# Nanobody substitutions against a LysR-type protein

The target is an HTH lysR-type domain-containing protein from Pseudomonadota.

Target sequence: MRDLNDLYYFVQVVDYGGFAPAGRALGMPKSKLSRRIALLEESLGVRLLQRSSRRFAVTDIGQEYYQRCQAMLVC

Starting nanobody binder, numbered sequentially: QVQLQESGGGLVQAGGSLRLSCAASGRSIKNFIMGWYRQAPGKERELVATIFVGGKTDYADSVRGRFTIARDNAKNTVYLQMNSLNPEDTAVYYCNAIRYDMYSDDEDDYWGQGTQVTVSS

Computed backbone of the complex, before any changes:
């Protein structure tokens, strides 16, 4: 079962533009954010973040997922 | 790679307003954290305002309620609306763009040349 908090964490990481700025805003270790999102990706069977990139980057699938999660959380 | 050009500075009377612009070229600022810093004569450069990738904003206490940062990704431009200016706001204002590493605390950052804002009594 997918944890709604993991969707929220993913949206926050994308909103802030990285694990470091999101961790500061949420009061969470950035390593925990990274691990929670990796588990979400595993459960979805897709990559949301471009982990081969040195700079923080979202995959095309990740961008679509972000937009859908963002719309859901606003409601 | 990213080149930043500030404009809109000048001389203004206390209580007045200015709008600064920061035009970016080389790459889209869509994925960058954008910010405004200022440096008054004889002082350290200080953070004034930040706008994150998703549009969330943060402000220094000294400007909260008076300054507004905004981004227009379609125009590749960031703005700082400065209202209720006072002489203590006199400084060179710098635009900044930051993109964080995926795994480390390292970042790429880029700076403009600055634009002078002078607030007279």

All structures and binding outcomes here are predictions from modelling, not measurements.

## Step 1: lysine in place of Tyr103 and Asp108

With these CDR3 substitutions, the binder is far less likely to bind, by the model. Originally, Tyr103 packs against target Arg51 and hydrogen-bonds to its backbone, while Asp108 forms a salt bridge with target Arg55. The variant has no reliable pose, plausibly because the arginine-rich loop repels added positive charge. The starting design remains the baseline.

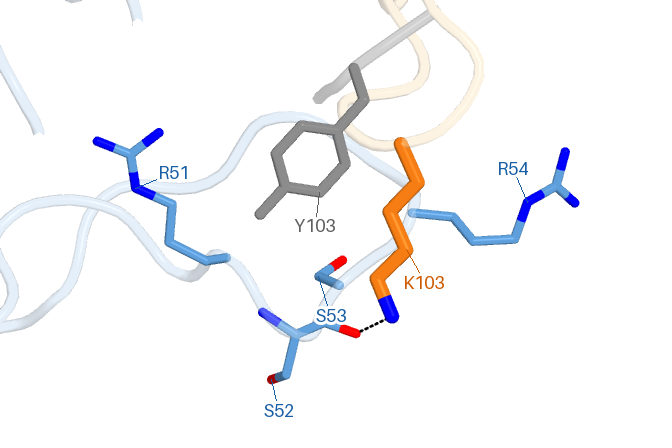
Lysine (orange) in place of Tyr103 (gray), with target Arg51 to Arg54 (blue). These views use one predicted model apiece and draw its polar contacts as dashes; some don't hold up in repeat predictions, and the text doesn't count them.

## Step 2: phenylalanine in place of Asn31, serine in place of Gly55, glutamate in place of Asp105

This combination ranks better and becomes the baseline. In CDR1, Asn31 has no stable contact, whereas Phe31 lies against target Phe56, Ala57 and Val58. Ser55 in CDR2 only grazes the target. The longer Glu105 in CDR3 keeps the salt bridge to target Lys30 and also reaches Arg24. Hydrophobic burial and charge pairing could both contribute.

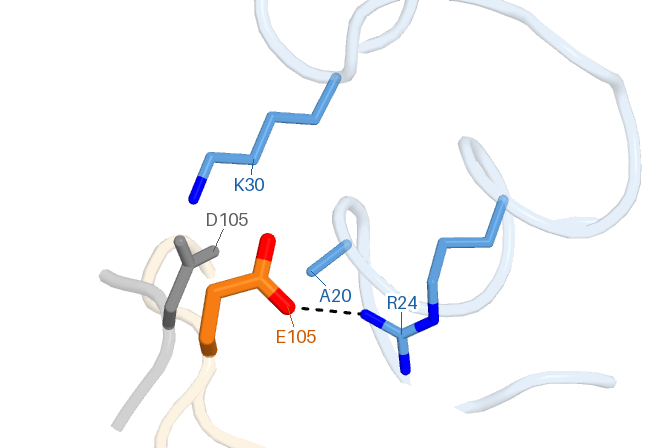
Glutamate in place of Asp105, with target Ala20, Arg24 and Lys30.

## Step 3: tyrosine in place of Asp101, valine in place of Glu105

Predicted binding is essentially unchanged, so the baseline stays. Tyr101 in CDR3 packs against target Arg54 and Arg55 instead of forming salt bridges, and Val105 gives up those to target Arg24 and Lys30. These charge pairs appear dispensable, although new packing may compensate.

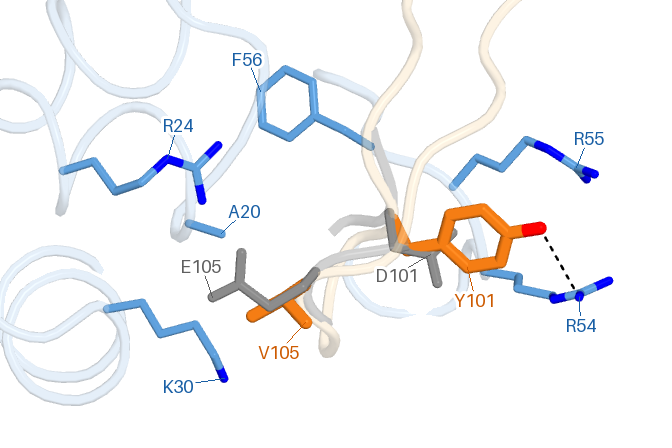
Tyrosine in place of Asp101 and valine in place of Glu105, with target Arg24, Lys30, Arg54 and Arg55.

## Step 4: glycine in place of Ser55, asparagine in place of Asp109

The variant ranks about the same and is not retained. Binder residue 55 only brushes the target in either form, and residue 109 in CDR3 makes no lasting contact. Ser55 therefore probably contributes little to the gain in step 2.

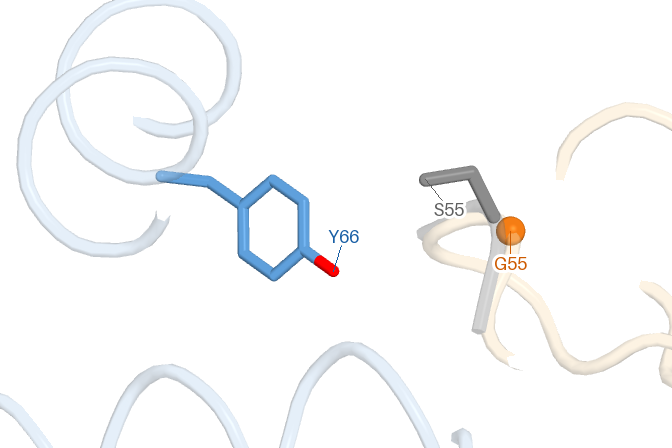
Glycine in place of Ser55, with target Tyr66.

## Step 5: histidine in place of Phe31, glycine in place of Met102

The modelled interaction gets much weaker, and the pair is discarded. In the baseline, Met102 in CDR3 nestles among target Phe19, Leu49, Gln50 and Phe56, its backbone hydrogen-bonding to Phe19 and Arg54. Glycine removes that side chain while histidine makes binder position 31 more polar. No dependable pose emerges, perhaps because hydrophobic packing suffers at both sites.

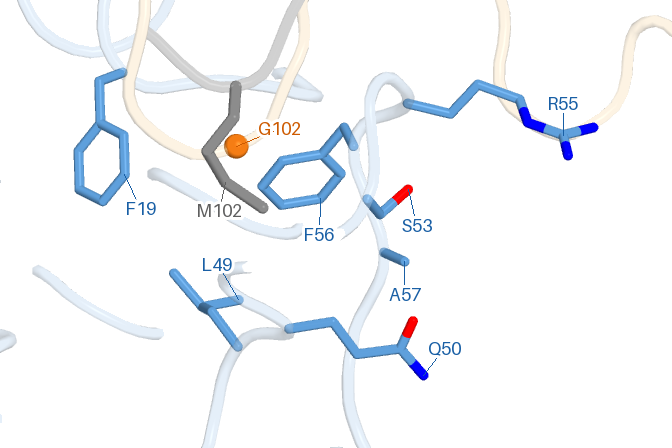
Glycine in place of Met102, with target Phe19, Leu49, Gln50 and Phe56.

## Step 6: asparagine in place of Phe31, glutamate in place of Asp108

Together these are expected to hurt considerably, and neither is kept. Asn31 merely skims the target patch from Phe56 to Val58, whereas Glu108 preserves the salt bridge to target Arg55. Loss of the aromatic ring is the likelier cause.

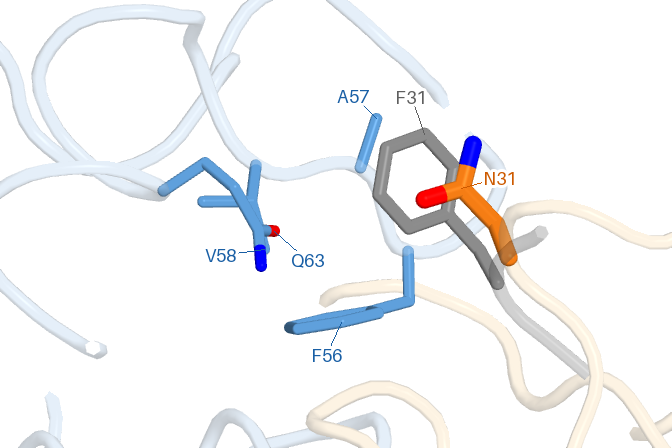
Asparagine in place of Phe31, with target Phe56, Ala57, Val58 and Gln63.

## Step 7: leucine in place of Ile33, methionine in place of Arg99, glutamate in place of Asp106

This set ranks far worse, leaving the baseline intact. Leu33 in CDR1 loosens the packing against target Tyr16. In CDR3, Met99 still rests on target Arg55 but lacks arginine's hydrogen bond to the Phe56 backbone, while Glu106 maintains a salt bridge with target Arg54. Either loss could matter.

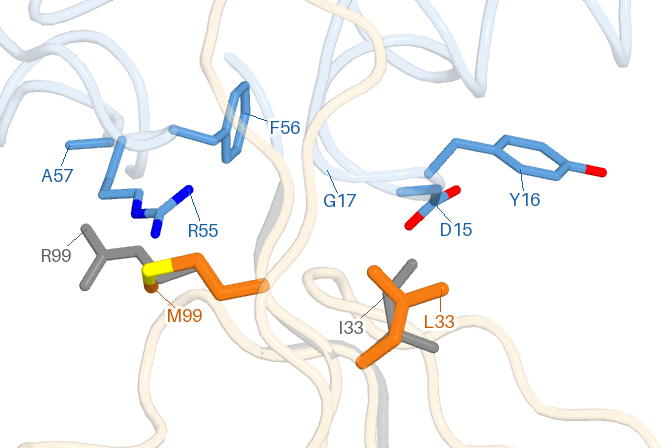
Methionine in place of Arg99 and leucine in place of Ile33, with target Tyr16, Arg55 and Phe56.

## Step 8: isoleucine in place of Tyr100, glycine in place of Glu105

These substitutions are predicted to diminish binding sharply and are dropped. Baseline Tyr100 in CDR3 covers target Gly17 and Pro21 and pairs with the Phe56 backbone; the variant cannot be placed confidently. Since step 3 tolerates losing Glu105, the missing ring is the stronger suspect, though glycine may also loosen the loop.

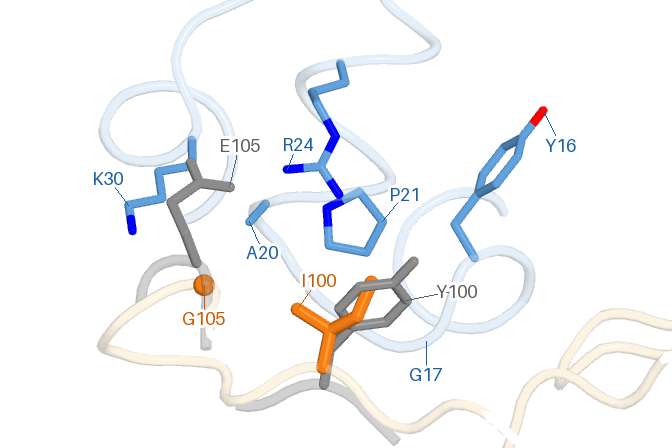
Isoleucine in place of Tyr100 and glycine in place of Glu105, with target Gly17, Pro21, Arg24 and Lys30.

## Step 9: leucine in place of Phe31, alanine in place of Gly54, glycine in place of Asp101

By the model, binding becomes much less likely, so the baseline stands. The substitutions affect the binder's Phe31 packing, the CDR2 backbone where Gly54 hydrogen-bonds to target Asp15, and Asp101's salt bridges to target Arg54 and Arg55. Without a trustworthy pose, their effects cannot be separated.

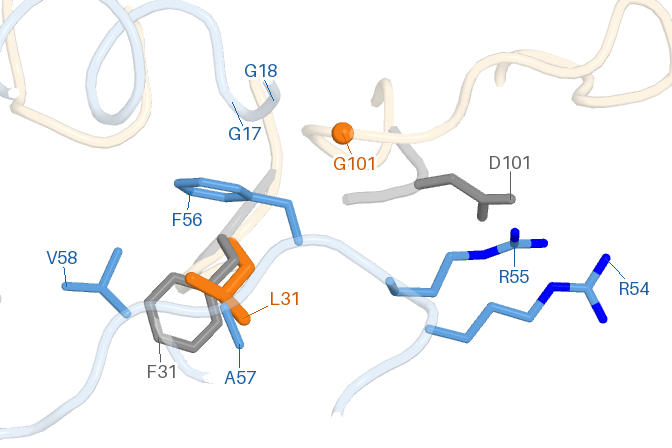
Glycine in place of Asp101 and leucine in place of Phe31, overlaid on the baseline pose, with target Arg54 to Val58.

## Step 10: methionine in place of Gly54, isoleucine in place of Met102

The modelled interaction weakens, and the variant is set aside. Met54 packs against target Val14 and Tyr66 but loses the backbone hydrogen bond to Asp15, and binder Lys56 loses its bond to target Tyr16. Ile102 preserves most of methionine's contacts, trading target Gln50 for Arg51. A disturbed CDR2 may explain the decline.

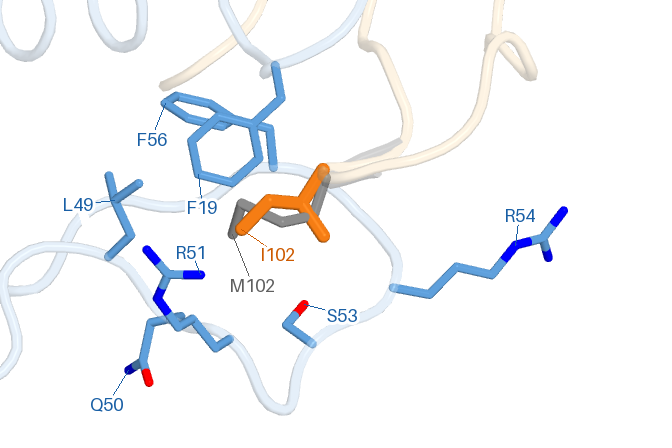
Isoleucine in place of Met102, with target Phe19, Leu49, Gln50, Arg51 and Phe56.

## Step 11: glutamine in place of Arg99, glutamate in place of Asp108

This pair is predicted to boost binding and forms the new baseline. Gln99 keeps the packing on target Arg55 and, unlike methionine, the hydrogen bond to the Phe56 backbone, while removing a positive charge beside a basic loop. Glu108 pairs with target Arg54 as well as Arg55, although binder Asp101 loses its Arg55 salt bridge. Better charge complementarity is a reasonable inference.

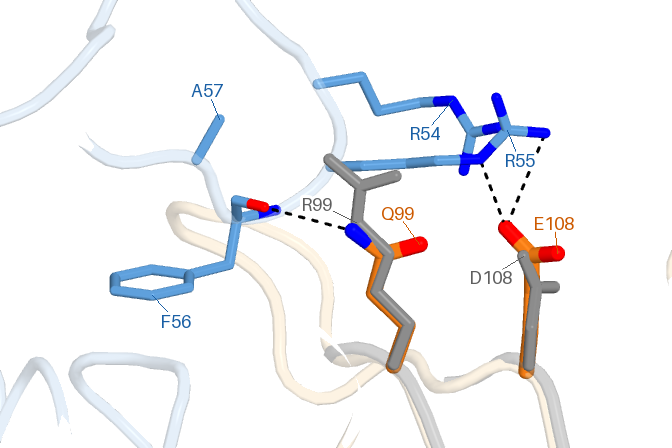
Glutamine in place of Arg99 and glutamate in place of Asp108, with target Arg54 to Ala57.

## Step 12: arginine in place of Lys56 and Glu107

The variant is more likely to bind, by the model, and both substitutions carry forward. Arg56 in CDR2 hydrogen-bonds to target Tyr16 just as lysine does, and residue 107 in CDR3 has no stable contact either way. Elsewhere, binder Tyr100 gains a hydrogen bond to target Arg24, while Glu105 loses its salt bridge to target Lys30. The contacts do not clearly explain the gain.

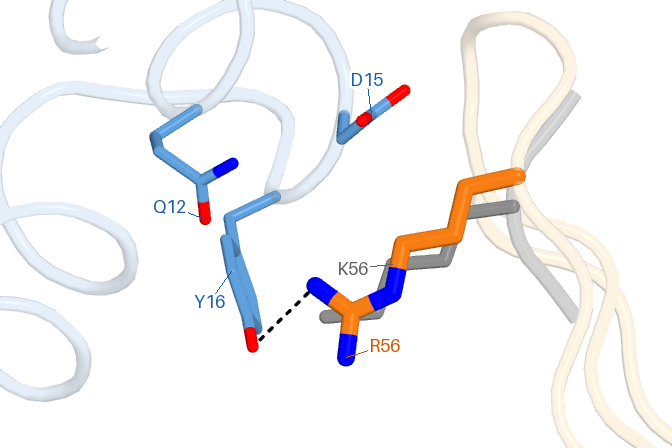
Arginine in place of Lys56, with target Gln12, Asp15 and Tyr16.

## Step 13: arginine in place of Lys30, proline in place of Arg56

These binder substitutions are expected to hurt and are not adopted. Arg30 in CDR1 retains the hydrogen bond to target Gln63. Pro56 packs against target Asp15 and Tyr16 but cannot donate a hydrogen bond, and binder Ile33 loses its Tyr16 packing. Proline seems the more probable cause.

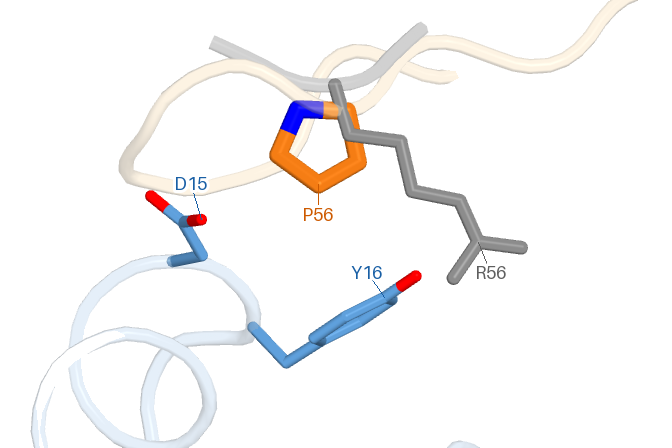
Proline in place of Arg56, with the baseline binder overlaid on the new pose beside target Asp15 and Tyr16.

## Step 14: proline in place of Tyr100, phenylalanine in place of Tyr103

The design ranks far worse, and the baseline holds. Pro100 still pairs with the target Phe56 backbone but loses the packing on Pro21 and the hydrogen bond to Arg24. Phe103 stays against target Phe19 but lacks the hydroxyl to bond with Arg51. As in step 8, losing Tyr100 may be costly.

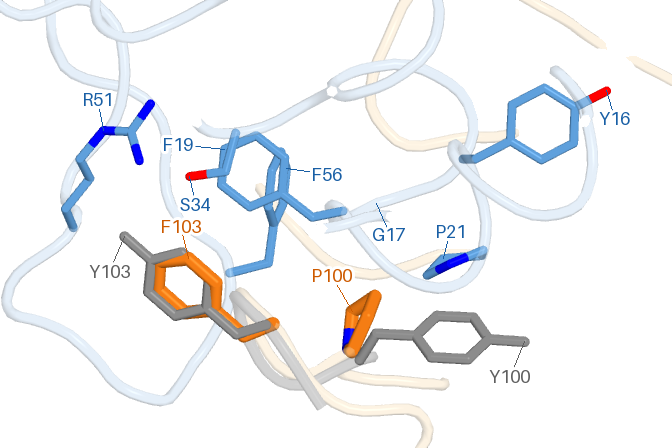
Proline in place of Tyr100 and phenylalanine in place of Tyr103, with target Phe19, Pro21, Arg51 and Phe56.

## Step 15: tryptophan in place of Phe31, phenylalanine in place of Tyr103

The modelled interaction holds roughly steady, and the baseline is kept. Trp31 covers the same target residues as phenylalanine, Phe56 to Val58 and Gln63. Phe103 exchanges the Arg51 hydrogen bond for packing on target Lys30, Ser31 and Ser34. Its tolerance here points to Pro100 as the main liability in step 14.

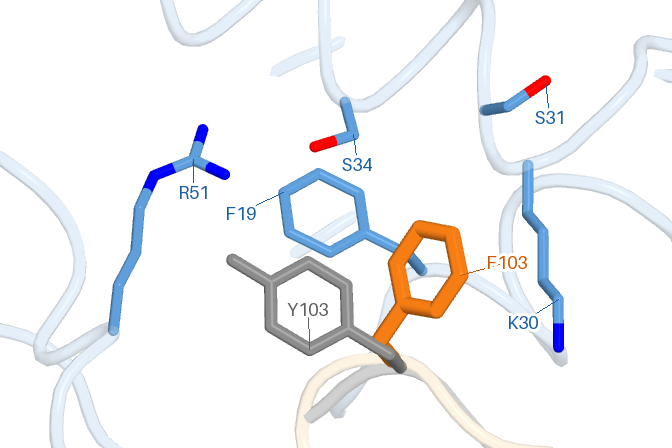
Phenylalanine in place of Tyr103, with target Phe19, Lys30, Ser31, Ser34 and Arg51.

## Step 16: tyrosine in place of Ser55, proline in place of Ser104

A large drop in binding is predicted, and the pair is rejected. Ser55, in this baseline, hydrogen-bonds to target Tyr66 and Gln70; tyrosine makes only glancing contact. Residue 104 in CDR3 is peripheral in both forms, but binder Met102 loses its backbone bond to target Phe19. Tyrosine's bulk or proline's rigidity could be responsible.

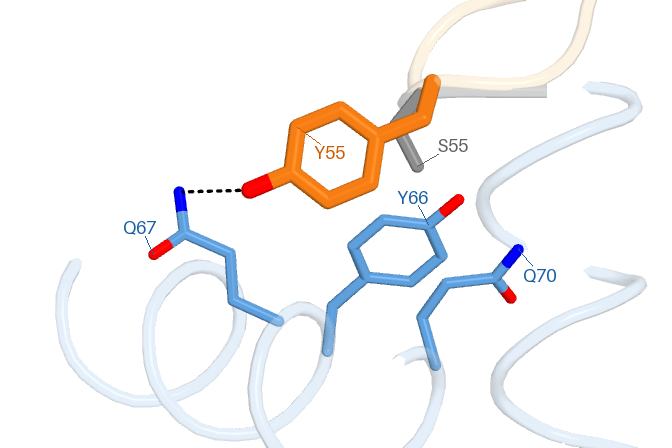
Tyrosine in place of Ser55, with target Tyr66, Gln67 and Gln70.

## Final design and target preferences

The best design comes from step 12 and ranks far better than the start, with a confidently predicted interface. It carries Phe31, Ser55, Arg56, Gln99, Glu105, Arg107 and Glu108.

Final sequence: QVQLQESGGGLVQAGGSLRLSCAASGRSIKFFIMGWYRQAPGKERELVATIFVGSRTDYADSVRGRFTIARDNAKNTVYLQMNSLNPEDTAVYYCNAIQYDMYSEDREDYWGQGTQVTVSS

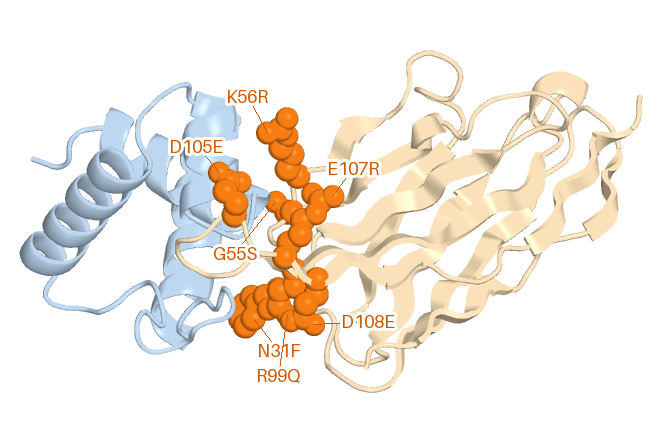
The final complex, with the target pale blue, the binder pale orange and substituted side chains as orange spheres.

Because every step combines substitutions, individual preferences are inferred. The predictions favor phenylalanine or tryptophan at binder position 31, covering target Phe56 to Val58. In CDR3, they favor Tyr100 against target Pro21, Met102 among target Phe19, Leu49 and Phe56, and an aromatic ring at 103. Beside target Arg54 and Arg55, neutral, hydrogen-bonding Gln99 and acidic Glu108 fare well together, whereas the acids at 101 and 105 appear replaceable. Near target Asp15 and Tyr16, the model prefers Ile33, Gly54, a small residue at 55 and a hydrogen-bond donor such as arginine at 56.

The predictions argue against lysines facing the target's arginine-rich loop, removing the rings at binder positions 31 and 100, and introducing glycine or proline at the main contact positions.